# Minibinder variants against FMN-dependent NADH:quinone oxidoreductase

Target, FMN-dependent NADH:quinone oxidoreductase: MSKLLVVKAHPLTKEESRSVRALETFLASYRETNPSDEIEILDVYAPETNMPEIDEELLSAWGALRAGAAFETLSENQQQKVARFNELTDQFLSADKVVIANPMWNLNVPTRLKAWVDTINVAGKTFQYTAEGPKPLTSGKKALHIQSNGGFYEGKDFASQYIKAILNFIGVDQVDGLFIEGIDHFPDRAEELLNTAMTKATEYGKTF

Starting binder: GELTPEERAALEAEIAAEIAELRELAEEGKTDREKRIEFYERADALLQLASKYGIQNGVYQINALLQ

Structure prediction before any mutation:
């Protein structure tokens, strides 16, 4: 019995997003193969997710807490941001497997996915400074990165390299990529390229 | 492990005192690599203790020091 964290990082549905479509195909296969696993879905664009960003309000809250202020003396907004940031770190720490699904936008990840990355790259919780340099603090996790690209990058784009690097840095060494690529360059091949990607998503659902 | 109210108050006071020491150590660690490493090791141990007994103010303060 494992715990899968799903990071859905697209505001649109599977009808409008190739990465969400691949994610849902993966999940259907995963649930069929792993009926006893816990699946937790974090939609970074859903309003109820309340995804915190590192902004002036959060930095001020952390400054006050560092100086010894009691949590209850923070404003309500600050309390919510601090608590939510910590909850997201703990949610990641509790997961055995992570799947991330996003489009490539402007050669990088969407902004709210980056906000989530900030919550899982925390000194003293997911990595630690030591005499020999930084050291990961997580172990035994694996990840699948589902990303849609208009062209063919074969994992050499900034977005996929960043996701792999940040996960490796905190101790997630097994990071697989499922890339839906090339459809904007070869629209005549759209059905072929989509079907290939969905077959791979189904296969990952059976084996991840 | 359920704590009596008196045991919980004593633990809260102990954690607060340790956090004050961590705050000083964090400041020293800005210019001293060995102090920075000591800070992270002690912060981790104290965070585990605060989390185990639900000392939430301590958890938030330690997490902020880690940021």
């Amino acid at each position: 019995m494992s715990k899968l964290l799903v990071v859905k990082a697209h505001p649109l549905t599977k009808e409008e997003s190739r990465s969400v479509r691949a994610l849902e195909t993966f999940l259907a296969s995963y649930r069929e193969t792993n009926p006893s696993d816990e699946i937790e879905i974090l939609d970074v664009y859903a309003p109820e997710t309340n995804m915190p960003e590192i902004d002036e309000e959060l930095l001020s809250a952390w400054g006050a807490l560092r100086a010894g202020a009691a949590f209850e003396t923070l404003s309500e907004n600050q309390q919510q941001k601090v608590a939510r940031f910590n909850e997201l770190t703990d949610q990641f720490l509790s997961a055995d497997k992570v799947v991330i699904a996003n489009p490539m936008w402007n050669l990088n990840v969407p902004t709210r996915l980056k906000a989530w990355v900030d919550t899982i790259n925390v000194a003293g919780k997911t990595f630690q400074y030591t005499a020999e340099g930084p050291k990961p603090l997580t172990s035994g996790k694996k990840a699948l990165h589902i990303q849609s690209n208009g062209g063919f990058y074969e994992g050499k784009d900034f977005a996929s390299q960043y996701i792999k690097a940040i996960l490796n840095f905190i101790g997630v060494d097994q990071v697989d990529g499922l890339f839906i690529e090339g459809i904007d360059h070869f629209p005549d091949r759209a059905e072929e390229l989509l079907n290939t990607a969905m077959t791979k998503a189904t296969e990952y659902g059976k084996t991840f | 492990g359920e704590l009596t109210p008196e045991e919980r108050a004593a633990l809260e006071a102990e954690i607060a005192a340790e956090i004050a020491e961590l705050r000083e150590l964090a400041e020293e660690g800005k210019t001293d690599r060995e102090k920075r490493i000591e800070f992270y090791e002690r912060a981790d141990a104290l965070l585990q203790l605060a989390s185990k007994y639900g000392i939430q103010n301590g958890v938030y303060q330690i997490n902020a020091l880690l940021q």

All structures and binding outcomes here were predicted by computation, and none came from an experiment.

## Aspartate 44 to asparagine

Asp44, on the binder's second helix, only grazed target Gly124. Its mutation to asparagine was computed to be highly favorable, and this variant became the reference. Asn44 hydrogen-bonded to target Gln128, suggesting that a neutral amide suited this spot better than a similarly sized carboxylate, which is costlier to withdraw from water.

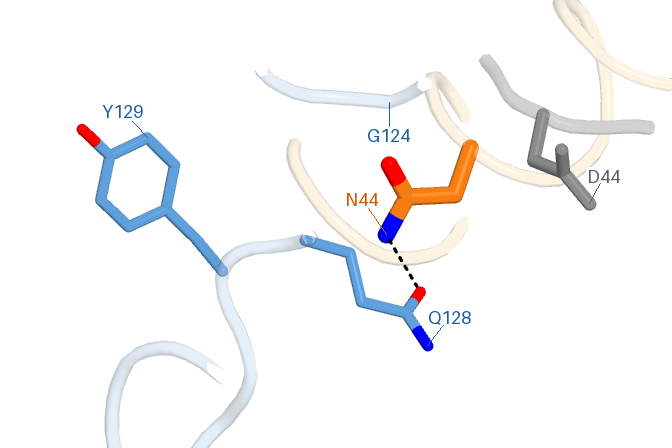
Aspartate 44 to asparagine, with the old side chain gray, the new one orange, and target Gly124, Gln128 and Tyr129 blue. Here and below, any dashes link polar atoms that lie close in one sampled model; some don't hold up in repeat predictions, and the text doesn't count them.

## Asparagine 57 to tyrosine, alanine 64 to tryptophan

On binder helix 3, Asn57 hydrogen-bonded to the backbone of target Phe71, while Ala64 nestled against target Trp62, Leu65 and Arg66. Making both aromatic gave a far poorer predicted binder. It could not be placed reliably on the target, possibly because tryptophan overfilled the space around Ala64.

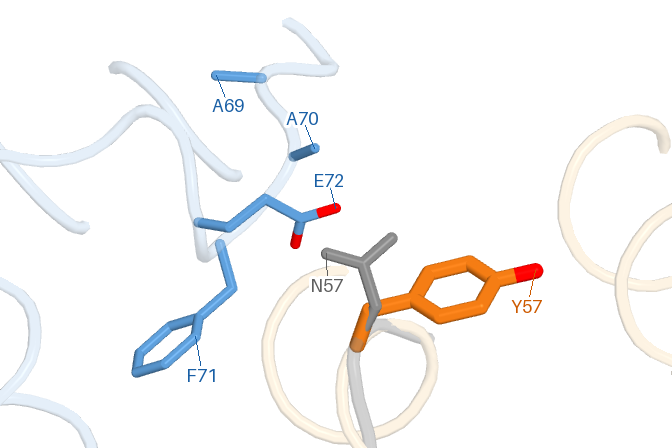
Asparagine 57 to tyrosine, overlaid on the reference pose beside target Ala70, Phe71 and Glu72.

## Asparagine 63 to methionine, glutamine 67 to arginine

Binder Asn63, on helix 3, brushed target Asn86, Ala123 and Lys125, and the binder's terminal Gln67 rested on target Trp62. The two mutations were expected to help and were carried forward. Met63 packed against target Asn86 and Lys125, while Arg67 kept the Trp62 contact. Fuller nonpolar packing may have contributed, though neither mutation was tested alone.

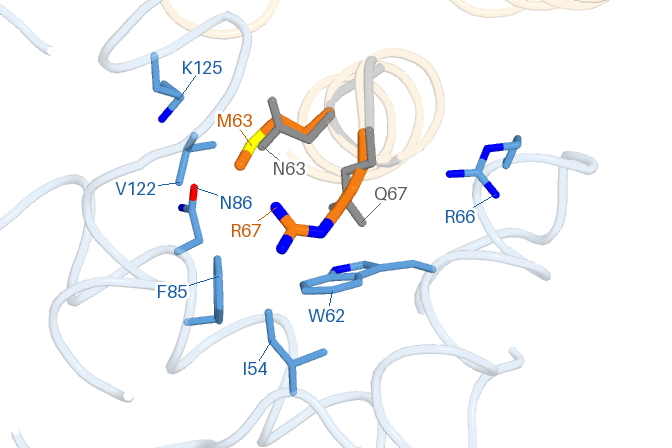
Asparagine 63 to methionine and glutamine 67 to arginine, with target Trp62, Asn86 and Lys125.

## Arginine 33 to tyrosine, arginine 67 to phenylalanine

Arg33, on binder helix 2, hydrogen-bonded to the backbone of target Ala131, and binder Arg67 lay against target Trp62. Replacing both was computed to be unfavorable. Tyr33 kept the bond and Phe67 added target Ile54 and Leu59, but binder Asn44 lost its packing against target Gln128. That loss, or the removal of two positive charges, may have outweighed the additions.

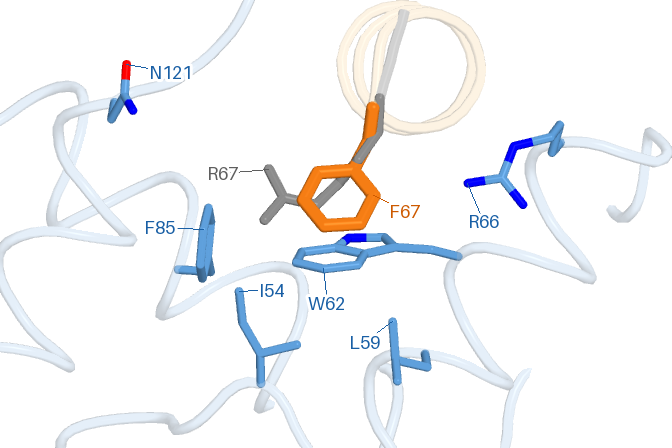
Arginine 67 to phenylalanine, near target Ile54, Leu59 and Trp62.

## Asparagine 44 to isoleucine, arginine 67 to leucine

In the reference, Asn44 packed against and hydrogen-bonded to target Gln128, and Arg67 touched target Trp62. Aliphatic side chains at both positions were expected to hurt badly. No dependable binding arrangement emerged. Isoleucine's inability to form a side-chain hydrogen bond was one possible cause, but the leucine could also have mattered.

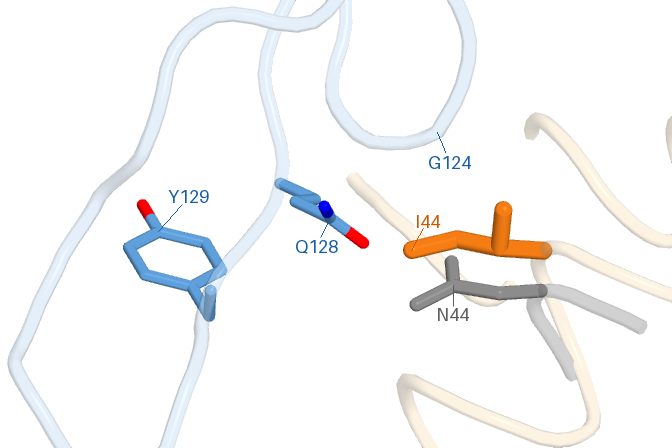
Asparagine 44 to isoleucine, with target Gly124, Gln128 and Tyr129.

## Asparagine 44 to methionine, leucine 47 to isoleucine

One turn apart on binder helix 2, Asn44 bonded to target Gln128 and Leu47 covered target Gly124. This variant was a poorer predicted binder. Met44 touched Gln128 without a hydrogen bond, and Ile47 met target Lys125 instead of Gly124. Nonpolar contact may have been an inadequate substitute for the amide.

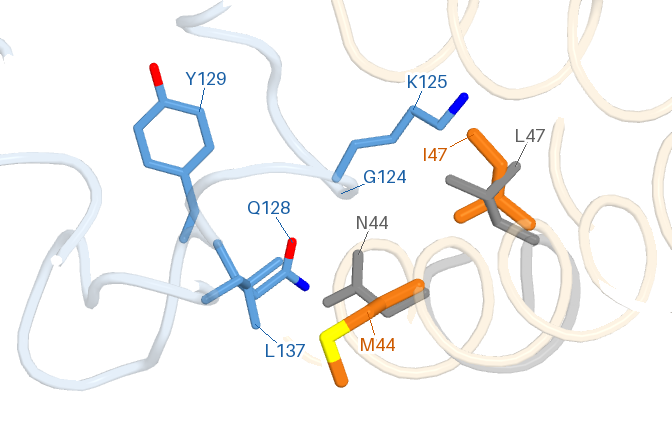
Asparagine 44 to methionine and leucine 47 to isoleucine, beside target Gly124, Lys125 and Gln128.

## Tyrosine 60 to serine, alanine 64 to threonine

From binder helix 3, Tyr60 contacted target Leu65, Phe71, Val82, Ala83 and Asn86, and Ala64 met target Trp62, Leu65 and Arg66. The pair of mutations was computed to be strongly unfavorable. The binder's placement became uncertain. Serine probably left a largely hydrophobic patch uncovered, while threonine may have crowded the alanine's site.

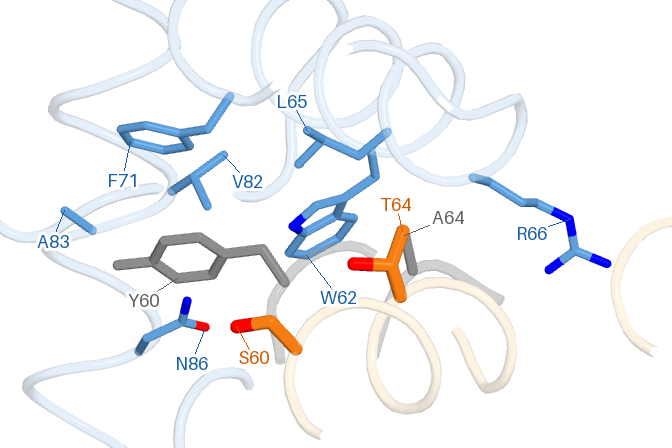
Tyrosine 60 to serine and alanine 64 to threonine, among target Trp62, Leu65, Phe71 and Val82.

## Serine 51 to aspartate, methionine 63 to leucine

Target Lys125 was just within reach of Ser51 on binder helix 2, while binder Met63 packed against both that lysine and target Asn86. The variant was a better predicted binder and became the reference. Asp51 formed a salt bridge with Lys125 and Leu63 stayed against it, though binder Tyr60 lost target Ala83. Charge pairing plausibly helped, but its share could not be separated from the leucine's.

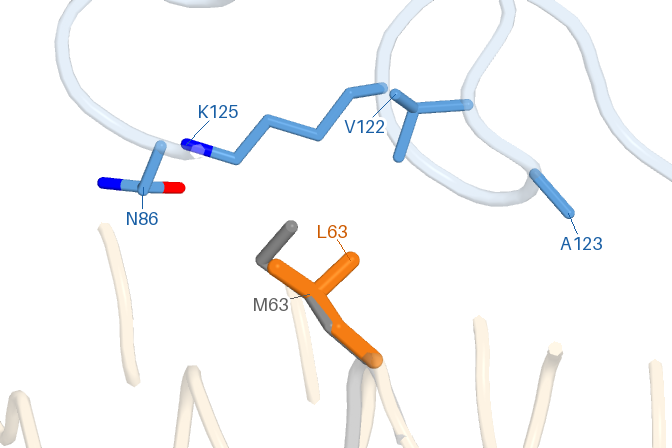
Methionine 63 to leucine, with target Asn86, Ala123 and Lys125.

## Tyrosine 40 to isoleucine

Tyr40, on binder helix 2, leaned on Tyr129 in a target strand. Isoleucine here was expected to hurt. It still touched Tyr129, and binder Tyr60 regained target Ala83, so the contacts offered no clear explanation. A flat ring may simply have fitted Tyr129 better than a branched chain.

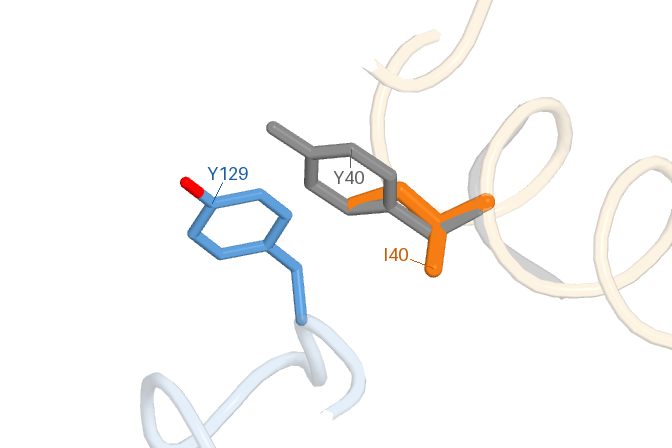
Tyrosine 40 to isoleucine, next to target Tyr129.

## Asparagine 57 to tyrosine, leucine 65 to phenylalanine

On binder helix 3, Asn57 bonded to the backbone of target Phe71 and Leu65 lay along target Arg66. The double mutation was computed to be very unfavorable. Phe65 kept its partner, but Tyr57 found no stable one. Binder Tyr60 also lost target Leu65, and binder Gln61 its bond to target Gly68, suggesting a disturbed fit along this target loop.

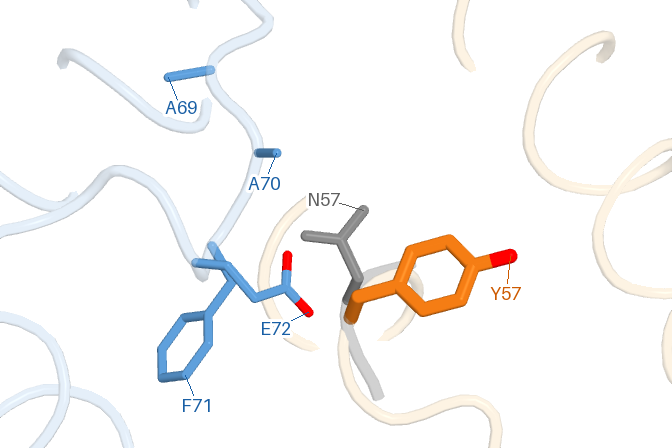
Asparagine 57 to tyrosine, beside target Ala69, Ala70, Phe71 and Glu72.

## Aspartate 51 to glutamate, alanine 64 to aspartate

Binder Asp51 paired with target Lys125, while binder Ala64 sat against target Trp62, Leu65 and Arg66, its backbone hydrogen-bonded to the last. A much poorer predicted binder resulted from mutating both. Those contacts survived, but Glu51 came near the like-charged target Asp90. Pressing the Asp64 carboxylate against hydrophobic side chains was probably costly too.

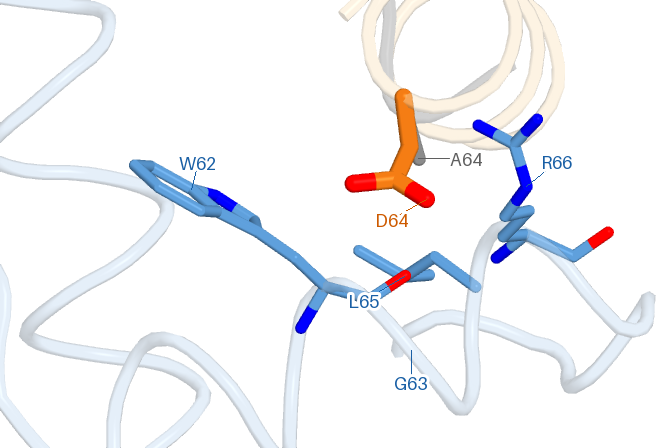
Alanine 64 to aspartate, with target Trp62, Leu65 and Arg66.

## Tyrosine 40 to glutamate, arginine 67 to tryptophan

The reference placed Tyr40 against target Tyr129 and Arg67 against target Trp62 and Phe85. These mutations were expected to hurt greatly. Glu40 still met Tyr129, and Trp67 kept Trp62 while trading Phe85 for target Ile54 and Leu59. Losing the ring at 40, or making the binder more negative, may have been responsible.

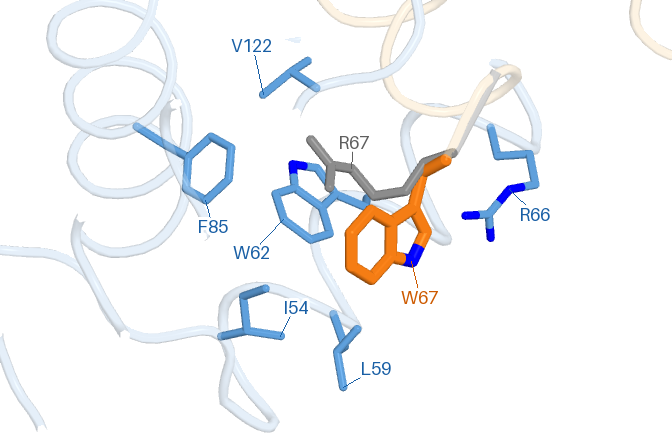
Arginine 67 to tryptophan, among target Ile54, Leu59, Trp62 and Phe85.

## Isoleucine 37 to valine, leucine 65 to tyrosine

Ile37, on binder helix 2, touched target Ala131, and binder Leu65 touched target Arg66. Together the mutations were computed to be highly unfavorable. Both contacts remained, and Tyr65 added a hydrogen bond to the Arg66 backbone. However, binder Arg23 lost its own bond to that backbone and its contact with target Ala67, so the tyrosine may have displaced it.

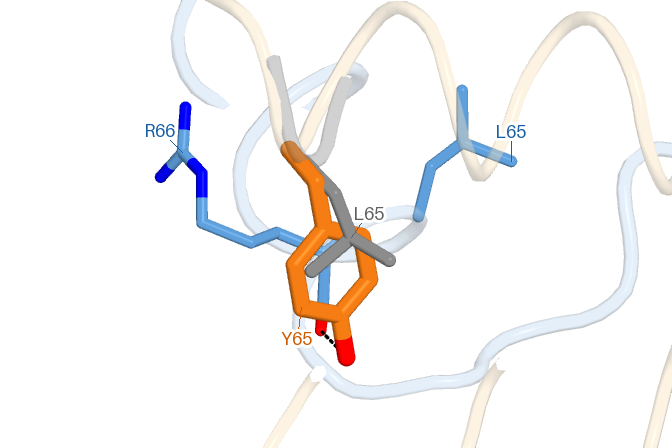
Binder leucine 65 to tyrosine, facing target Leu65 and Arg66.

## Asparagine 44 to glutamine, glutamine 61 to phenylalanine

Binder Asn44 rested on target Gln128. Gln61, on binder helix 3, touched target Leu65 and hydrogen-bonded to the backbones of target Gly68 and Ala69. Changing both produced a poorer predicted binder. Gln44 bonded to the backbone of target Gly124, Phe61 only packed against target Leu65 and Ala69, and binder Asn57 lost its bond to target Phe71. The missing loop hydrogen bonds were a likely cost.

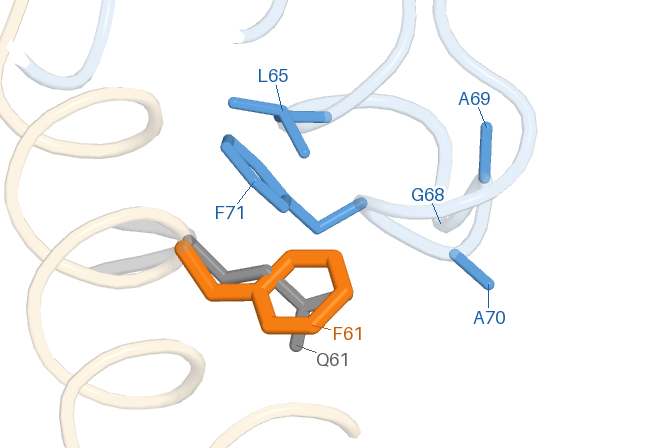
Glutamine 61 to phenylalanine, near target Leu65, Gly68 and Ala69.

## Tyrosine 40 to tryptophan, arginine 67 to isoleucine

Binder Tyr40 and Arg67 engaged separate target patches, the first at Tyr129 and the second at Trp62 and Phe85. This combination was expected to hurt severely. The binder shifted on the target, and neither new residue held a consistent contact. The larger ring at 40 may not have fitted, although the isoleucine could have contributed.

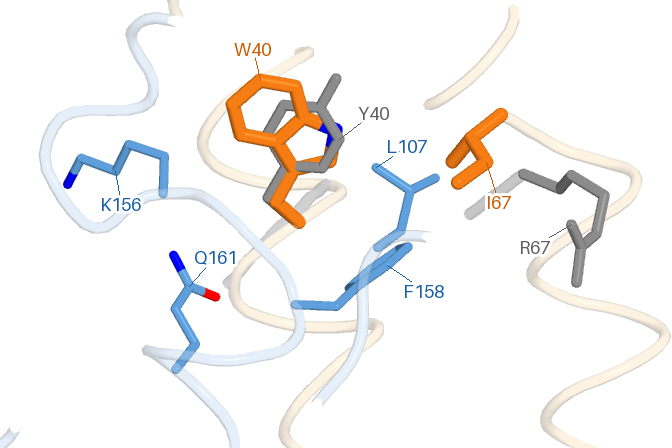
Tyrosine 40 to tryptophan and arginine 67 to isoleucine, with the reference overlaid on the new pose near target Leu107, Lys156, Phe158 and Gln161.

## Arginine 23 to tyrosine, arginine 67 to leucine

From binder helix 1, Arg23 hydrogen-bonded to the backbone of target Arg66 and touched target Ala67. Binder Arg67 met target Trp62 and Phe85. Their replacement was computed to be strongly unfavorable. Tyr23 bonded to the backbone of target Leu65 and touched target Arg66 and Gly68, while Leu67 retained only Trp62. Binder Asn57 and Gln61 each lost a hydrogen bond, perhaps because the new ring crowded the target loop.

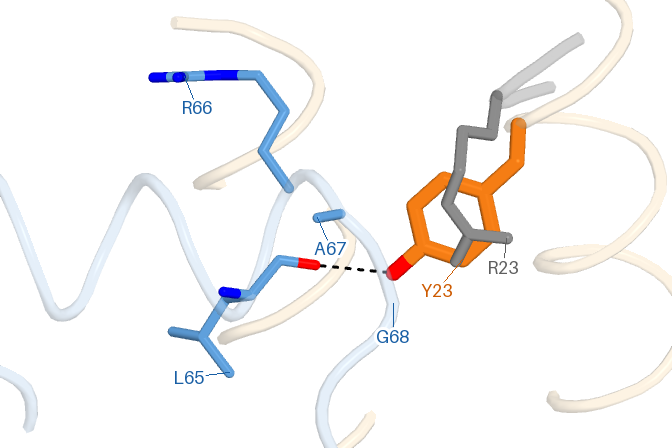
Arginine 23 to tyrosine, with target Leu65, Arg66, Ala67 and Gly68.

## Leucine 63 to valine, leucine 66 to phenylalanine

Near the end of binder helix 3, Leu63 contacted target Lys125 and Leu66 contacted target Ala123. The mutations were expected to hurt. Val63 kept Lys125 and Phe66 added target Gly124 and Tyr129, but binder Ala64 lost its backbone bond to target Arg66, and binder Asp51 approached target Asp90. The added bulk, or valine's low helix propensity, may have altered how the helix sat.

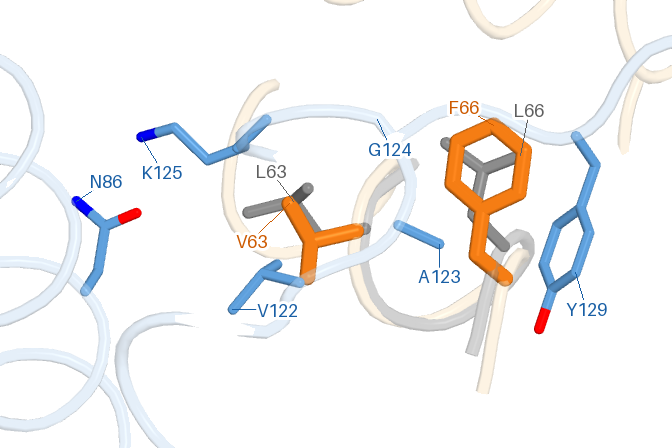
Leucine 63 to valine and leucine 66 to phenylalanine, beside target Ala123, Gly124, Lys125 and Tyr129.

## Arginine 23 to glutamine

Binder Arg23 bonded to the backbone of target Arg66 and lay against target Ala67. Glutamine was computed to be roughly neutral, so the reference kept arginine. Gln23 hydrogen-bonded to the backbones of both target residues, suggesting that a hydrogen-bond donor sufficed here without a positive charge.

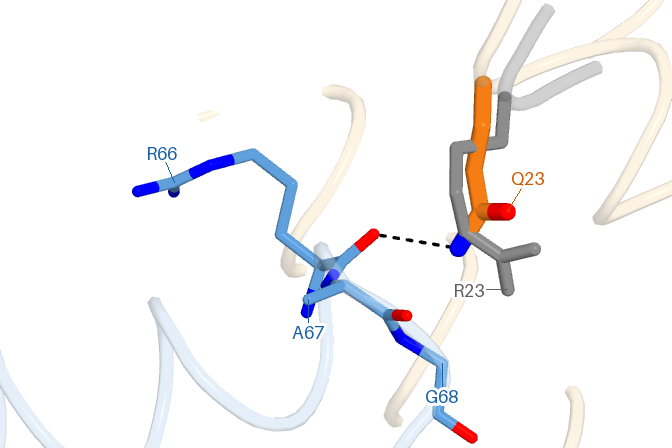
Arginine 23 to glutamine, near target Arg66, Ala67 and Gly68.

## The resulting design and the target's preferences

The best design was a far better predicted binder than the start. It carried aspartate 44 to asparagine, serine 51 to aspartate, asparagine 63 to leucine (by way of methionine) and glutamine 67 to arginine, and its interface was modelled with confidence.

Final binder: GELTPEERAALEAEIAAEIAELRELAEEGKTDREKRIEFYERANALLQLADKYGIQNGVYQILALLR

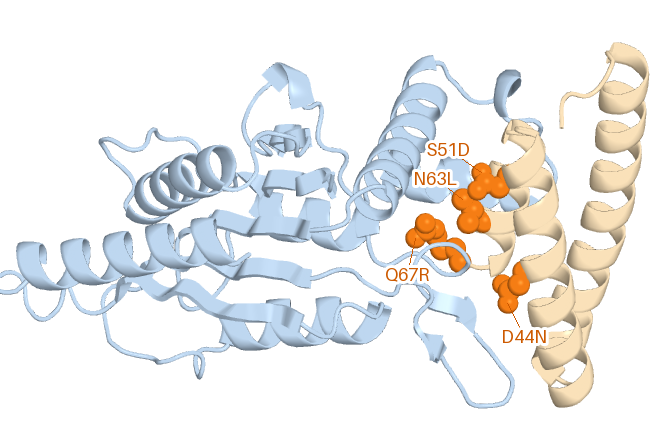
The final complex, with the target pale blue, the binder pale orange and side chains that differ from the start as orange spheres.

On binder helix 3, the predictions favored an aromatic Tyr60 against target Leu65, Phe71 and Val82, a small Ala64 beside target Trp62, and leucines at 63, 65 and 66. The binder's Asn57 and Gln61 amides bonded to the target loop backbone at Gly68, Ala69 and Phe71, while arginine or glutamine at binder position 23 reached the backbone nearby.

On helix 2, they favored Tyr40 against target Tyr129, a short neutral amide at 44 beside target Gln128, and Asp51 opposite target Lys125. Only positions 23, 40 and 44 were mutated alone, so the other preferences were inferred from pairs.

The predictions argued against aspartate at binder position 44, bulk or charge at 64, aromatic rings at 23, 57, 61 and 65, and hydrophobic replacements for Arg67. Extra nonpolar contacts were not expected to help in variants that also gave up hydrogen bonds to the target's loop backbone.